Side-chain substitutions in a nanobody against a DUF541 domain-containing protein

This site on a DUF541 domain-containing protein poses a mixed chemical problem. A helix crowded with glutamates lies beside a strand with exposed backbone groups, and nearby loops present histidine, proline and phenylalanine rings. A binder has to cover the nonpolar surface while compensating the charged and polar groups that it takes out of water.

Target sequence: MERDTEFAVSREGTTLVTLHEGSDTTARDEATAELTETLERLTDEGTIADWTVDGAEVYEHPAGPFDPYTITVGFAVTVTVTADDADRAVEIGANAIDDALERAEVESISYTTSPAASAS

Starting nanobody (VHH): QVQLQESGGGLVQPGSSLRLSCAASGFTFSGYRMHWVRQAPGKGPEWVSSIRGRRGKANYATSVKGRFSISRDNPSKTLYLQMNSLRPEDSAVYYCARTGSKSNFGRNGGLGYRGQGTQVTVSS

Predicted complex (target, then binder):
Amino acid sequence: MERDTEFAVSREGTTLVTLHEGSDTTARDEATAELTETLERLTDEGTIADWTVDGAEVYEHPAGPFDPYTITVGFAVTVTVTADDADRAVEIGANAIDDALERAEVESISYTTSPAASAS
Amino acid sequence: QVQLQESGGGLVQPGSSLRLSCAASGFTFSGYRMHWVRQAPGKGPEWVSSIRGRRGKANYATSVKGRFSISRDNPSKTLYLQMNSLRPEDSAVYYCARTGSKSNFGRNGGLGYRGQGTQVTVSS
Repeated sequence: MERDTEFAVSREGTTLVTLHEGSDTTARDEATAELTETLERLTDEGTIADWTVDGAEVYEHPAGPFDPYTITVGFAVTVTVTADDADRAVEIGANAIDDALERAEVESISYTTSPAASAS
Repeated sequence: QVQLQESGGGLVQPGSSLRLSCAASGFTFSGYRMHWVRQAPGKGPEWVSSIRGRRGKANYATSVKGRFSISRDNPSKTLYLQMNSLRPEDSAVYYCARTGSKSNFGRNGGLGYRGQGTQVTVSS
């Protein structure tokens, strides 16, 4: 008899996106699109189960016409894992999220909450 | 080794059009966001436009938006800049450039590679 349970494990955080744009508004929109498209791809591949993208703010403005914007973009990511308890699920799920984002080259991540698991 | 070679510049009258090309080699072209940068005599460099590798989403400096169009052909590893309604202030050496990284995530958004450039002169 299998004693493993399926858990949904989530993490919230921010990432930086660096890109050239002509205005604050278009830079925030493009940075949001960059992360959204990346997370959609990870979901389509089955690497993550669900995501949200929330809040894009200018972190650094261009100092001159050659310089890029740097934008902070907020997110939440959920994976599904199988484990025999919630503590183990958090460990497995947090590592899976870290690995997924690393493979997608999502850098400069600052997680804002501890990983959370719920039985599904 | 990364190589970028621009061509298509010339001397034109105001209001004319030109199409610049950039031949790329030495890297997986489709994996990188590509850029055009220009530099007029006695001025610092100015970012002009960029285009994503896969979806082709284009972005422009406000000074050229509506007049210039960036495009790419991934099979031939070629980047283009269609310049319409040219003005004397568009006179510059135009460089094709690539980021140092495939993605825009992180703090490293610098342009790591460029070609030797192609001269565009718009006579008033």

All structures and binding outcomes here are computed predictions, and none comes from an assay. Numbering is sequential along each chain, with no antibody scheme applied.

In the starting model, basic residues in the binder's CDR1 and CDR2 loops face the acidic helix, CDR3 pairs with the strand, and framework residues cover target P65 and F66. Each candidate is ranked against the working design, meaning the best sequence up to that point.

1. R to L at position 107, in CDR3, leaves predicted binding about the same. The arginine lies against target L16 and Y59, hydrogen bonds to Y59 and forms a salt bridge with E60, whereas leucine only grazes target T18 and T70. The arginine's contacts may bring little net gain once the cost of desolvating it is paid. The working design keeps R107.

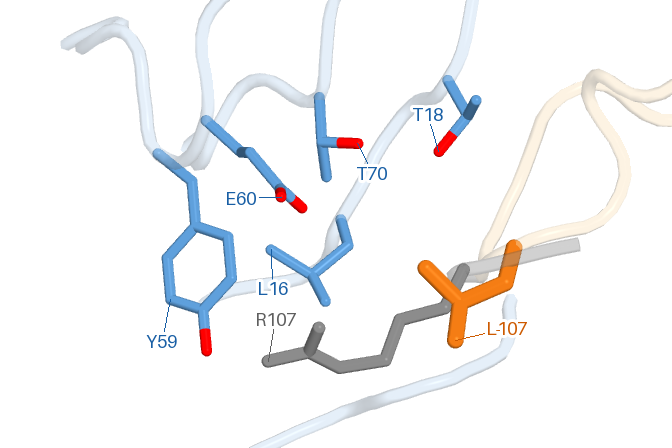
R to L at position 107 near target L16, Y59 and E60, with the old side chain gray, the new one orange and target residues blue. Each close-up shows one of several predicted models, with close polar atoms joined by dashes; the description keeps to bonds found in a majority of the models.

2. R to K at position 52, in CDR2, is predicted to strengthen binding. Arginine forms salt bridges with target E30 and E37, while lysine pairs with E34 and E37, and binder K57 stops resting against target E30. Since the charge is unchanged, the gain plausibly comes from geometry, with the compact ammonium group fitting between glutamates a helical turn apart. K52 is carried forward.

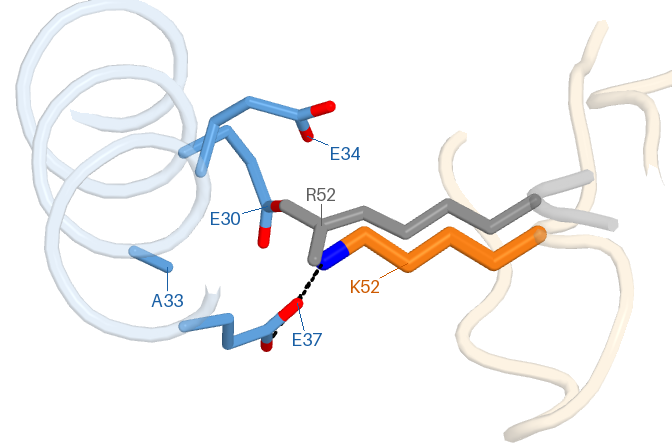
R to K at position 52, with target E30, A33, E34 and E37.

3. G to E at position 109, in CDR3, is predicted to weaken binding. Glycine sits at the fringe of target T18, and glutamate finds no lasting partner, although binder K57 and N108 gain contact with target E30 and T18, respectively. An unpaired negative charge near an acidic target, or the loss of glycine's backbone freedom, could be responsible. G109 stays.

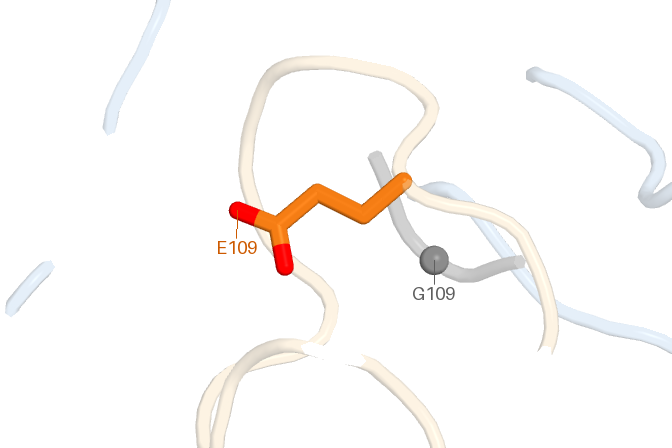
G to E at position 109, with the old binder laid onto the new pose and no target residue close enough to draw.

4. N to P at position 104 together with G to S at position 109 is predicted to weaken binding greatly. Binder N104 makes a backbone hydrogen bond with target T18 and leans on E34, while binder G109 only brushes T18. The candidate cannot be placed reliably on the target. Proline lacks an amide hydrogen and could disrupt strand pairing, but its effect cannot be separated from the serine's. Neither substitution is kept.

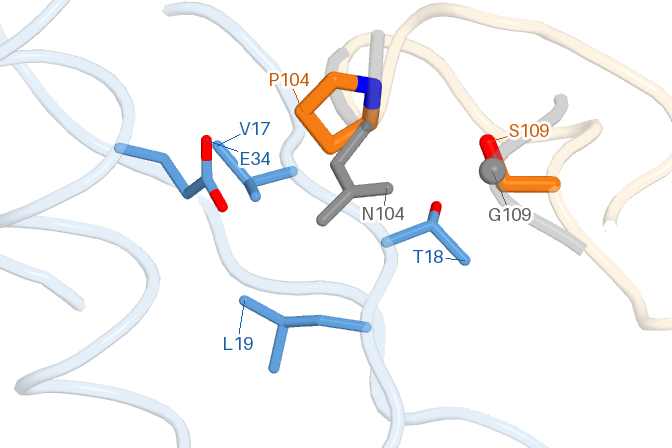
N to P at position 104 and G to S at position 109, with target V17, T18, L19 and E34.

5. F to Y at position 105, in CDR3, sharply weakens predicted binding. Phenylalanine nestles among target T15, V17, E34, L35, T38 and the loop from E105 to E107. With tyrosine, the model settles on no dependable binding mode. A likely reading is that this pocket has neither room nor a good partner for an added hydroxyl, and F105 remains.

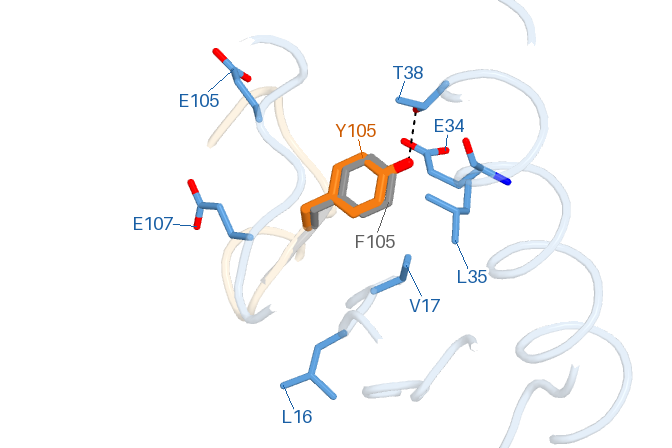
F to Y at position 105, with target V17, E34, L35, T38 and their neighbours.

6. R to N at position 55, in CDR2, is predicted to strengthen binding. Although R55 pairs with target E37 in the starting model, it has no stable contact in the working design. Asparagine only just reaches E37, so contacts explain little of the gain. Removing a long, unpaired cation from an already basic loop may help. N55 joins K52 in the working design.

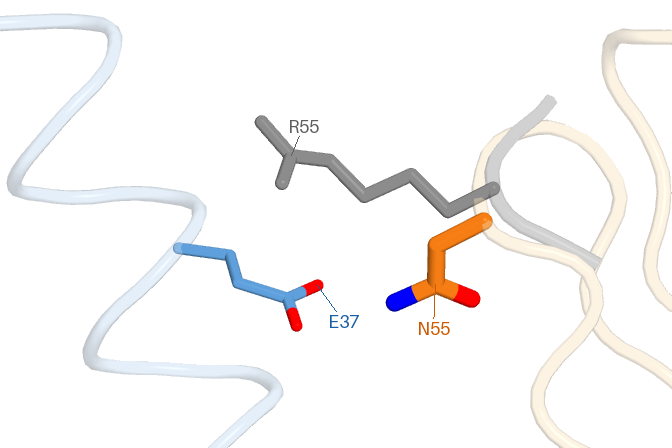
R to N at position 55, beside target E37.

7. With S to P at position 50, at the start of CDR2, binding is predicted to weaken greatly. Serine lightly contacts target H20, and proline skims H20 and E21. The losses appear elsewhere: binder E46 leaves target P65, binder W47 loses its backbone hydrogen bond to P65, and binder K52 loses its salt bridge to target E34. Proline probably distorts the strand that positions these residues, and S50 is retained.

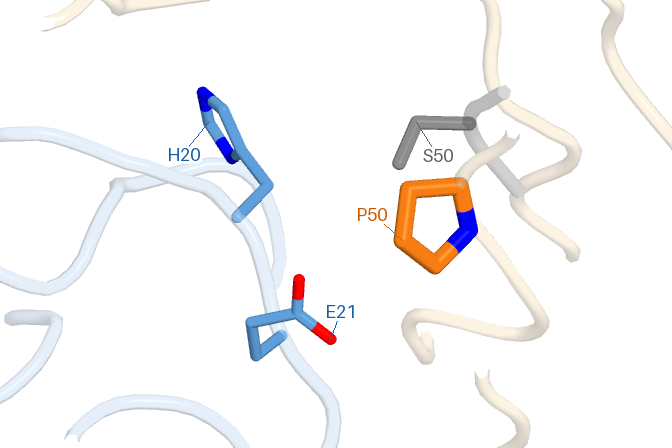
S to P at position 50, with target H20 and E21.

8. L to Y at position 111, in CDR3, is predicted to weaken binding by a wide margin. Leucine fits against target H20 and F66. Tyrosine keeps both contacts and adds a hydrogen bond to H20, while binder W47 gains contact with target G22. These contacts do not explain the loss, though the larger ring may introduce strain. The working design keeps L111.

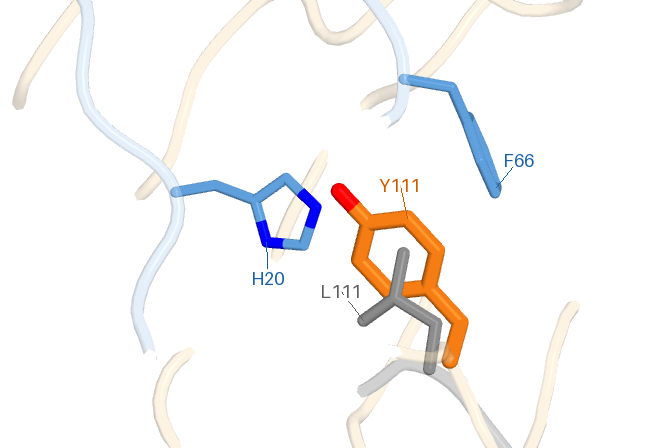
L to Y at position 111, with target H20 and F66.

9. H to T at position 35, in CDR1, severely weakens modelled binding. The binder's histidine rests against target H20, and the threonine candidate yields no trustworthy complex. A short, branched side chain may leave a gap there or give neighbouring binder residues less support. H35 stays.

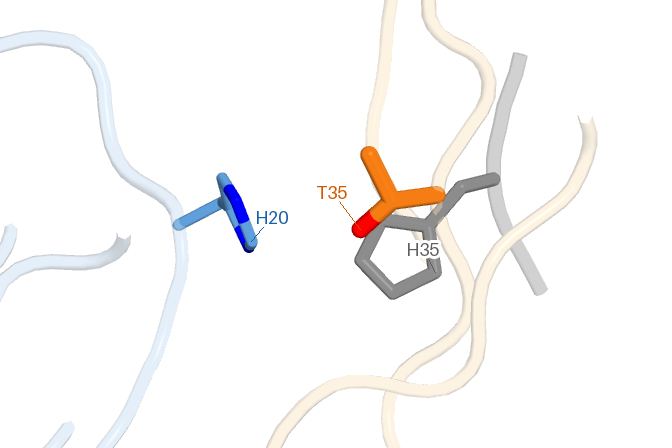
H to T at position 35, beside target H20.

10. N to R at position 104 is predicted to weaken binding greatly. Arginine preserves the backbone hydrogen bond to target T18 and the contact with E34, then adds contact with L19 and salt bridges to E30 and E34. Meanwhile, binder K52 loses its bridge to E34. The arginine may be competing for glutamates that already have partners, so extra salt bridges need not mean a better interface. N104 is retained.

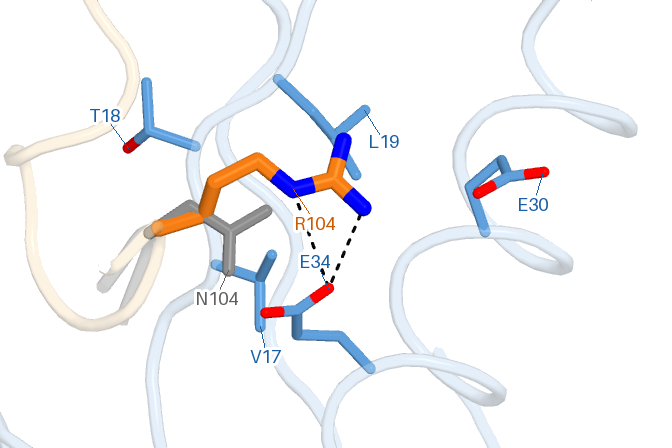
N to R at position 104, with target V17, T18, L19, E30 and E34.

11. Combining K to R at position 52 with N to G at position 55 gives much weaker predicted binding. Position 52 switches from target E34 and E37 back to E30 and E37, and glycine gives up asparagine's marginal contact with E37. The direction agrees with candidate 2, but a more flexible CDR2 could also contribute. The working design is unchanged.

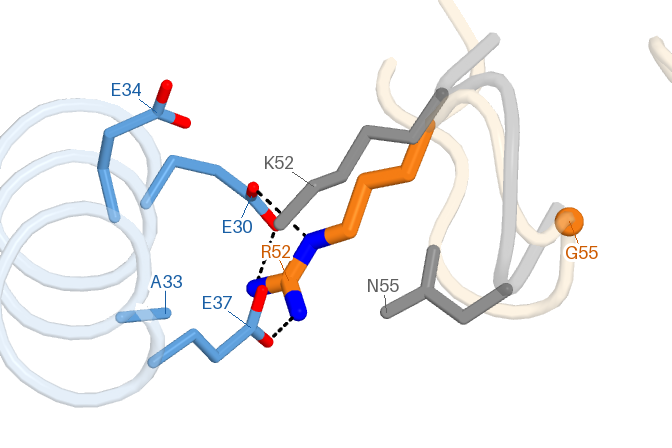
K to R at position 52 and N to G at position 55, with target E30, A33, E34 and E37.

12. N to P at position 104 plus R to Y at position 107 is predicted to weaken binding drastically. In the working design, N104 pairs with the backbone of target T18 and R107 bridges to target E60. The candidate's placement is too uncertain to assign new contacts. Sharing a proline with candidate 4 makes position 104 the natural suspect, though that substitution never appears alone. Both changes are dropped.

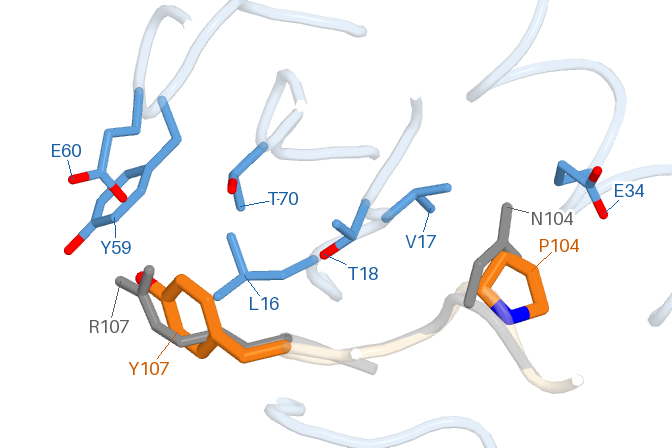
N to P at position 104 and R to Y at position 107, with target L16, T18, E34, Y59 and E60.

13. K to G at position 52 with N to R at position 108 greatly weakens predicted binding. This removes the lysine that bridges target E34 and E37, along with the CDR3 asparagine that hydrogen bonds to target E107, and no reliable complex emerges. Net charge is conserved, which suggests that its placement matters, but neither substitution can be blamed individually. K52 and N108 remain.

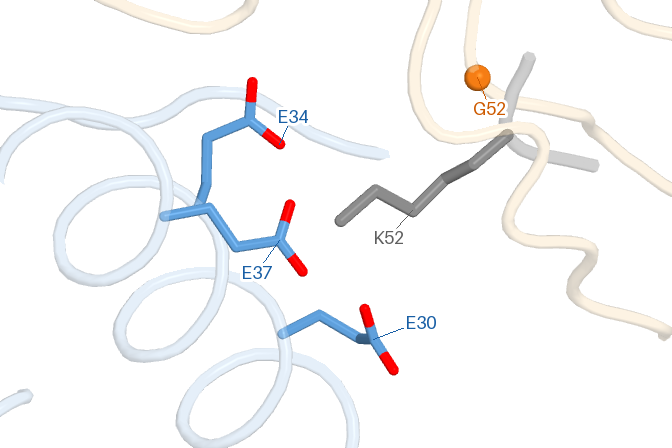
K to G at position 52, with target E30, E34 and E37.

14. F to L at position 105 is predicted to weaken binding severely. Phenylalanine fills the space among target T15, V17, L35, T38, E105 and V106, whereas the leucine candidate has no well-defined bound arrangement. Taken with the tyrosine result, this suggests a pocket sensitive to size and shape, where hydrophobicity alone is insufficient. F105 stays.

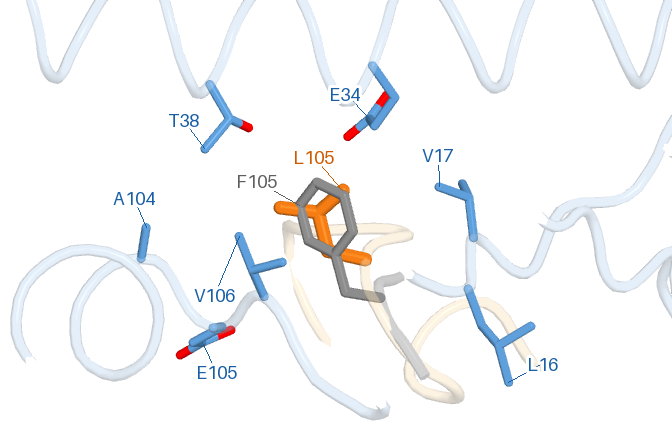
F to L at position 105, with target V17, E34, T38, E105 and V106.

15. G to D at position 31, in CDR1, together with K to R at position 57, in CDR2, is predicted to strengthen binding. Lysine bridges only to target E30, while arginine lies along E30 and pairs with E30, E34 and E37. Binder N55 gains a hydrogen bond to target E37, and binder N59 loses one to target E21. Neither residue at position 31 holds a contact with the target. The broad guanidinium group offers the more visible explanation, but an indirect effect of aspartate cannot be excluded. Both are carried forward.

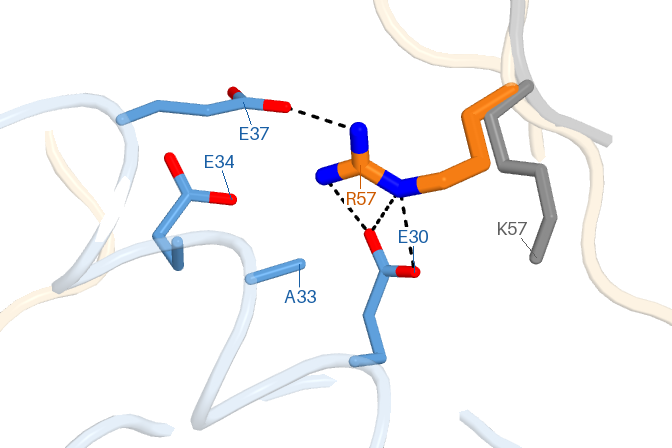
K to R at position 57, with target E30, A33, E34 and E37.

16. K to R at position 52 with G to S at position 109 is predicted to weaken binding greatly. R52 again takes target E30 and E37 in place of E34 and E37, and binder R57 loses its bridges to E34 and E37. Serine trades glycine's faint contacts with target T18 and H20 for contact with P68. Binder R107 gains contact with target L16, but binder N108 loses its hydrogen bond to target E107. Competition between the arginines and a shift in CDR3 are both plausible, and neither substitution is kept.

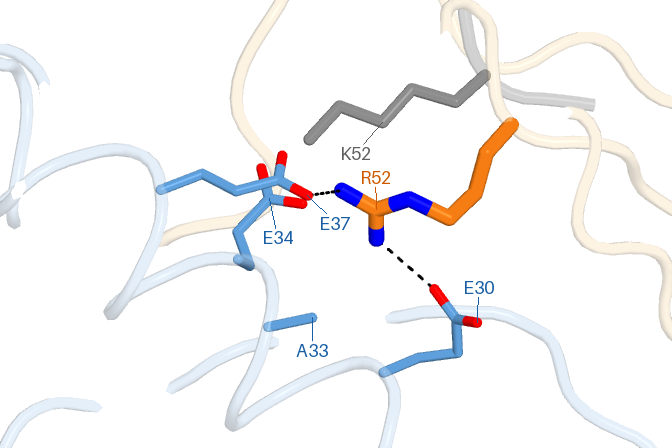
K to R at position 52, with target E30, A33, E34 and E37.

The best design overall is candidate 15, which differs from the start by D31, K52, N55 and R57. Its interface is modelled with confidence, and its predicted binding is far stronger than that of the starting nanobody.

Final sequence: QVQLQESGGGLVQPGSSLRLSCAASGFTFSDYRMHWVRQAPGKGPEWVSSIKGRNGRANYATSVKGRFSISRDNPSKTLYLQMNSLRPEDSAVYYCARTGSKSNFGRNGGLGYRGQGTQVTVSS

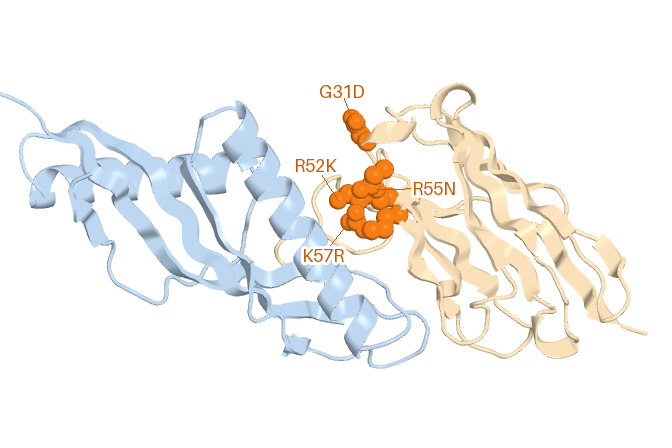
The whole final complex, with the target pale blue, the binder pale orange and the side chains that differ from the start as orange spheres.

Opposite target E30, E34 and E37, the predictions favor carefully placed positive charges: binder R33, lysine over arginine at position 52, and R57, whose benefit is seen only alongside D31. A small neutral amide suits position 55. More cations are not automatically better, as arginine fares worse than asparagine at both 55 and 104.

Along the target strand, the favored binder makes backbone hydrogen bonds from N104 and G106 to target T18 and L16, with phenylalanine at 105 filling the adjacent pocket. Position 107 appears more forgiving, at least toward leucine. Around target H20, P65 and F66, the models favor binder H35 and L111, accompanied by framework V37, P45, E46 and W47, which are not varied here.

The predictions argue against tyrosine or leucine at 105, tyrosine at 111, threonine at 35, glutamate in place of G109, and proline at 50 or, less certainly, at 104. Overall, they favor side chains that fit the available space and leave their neighbours' interactions intact.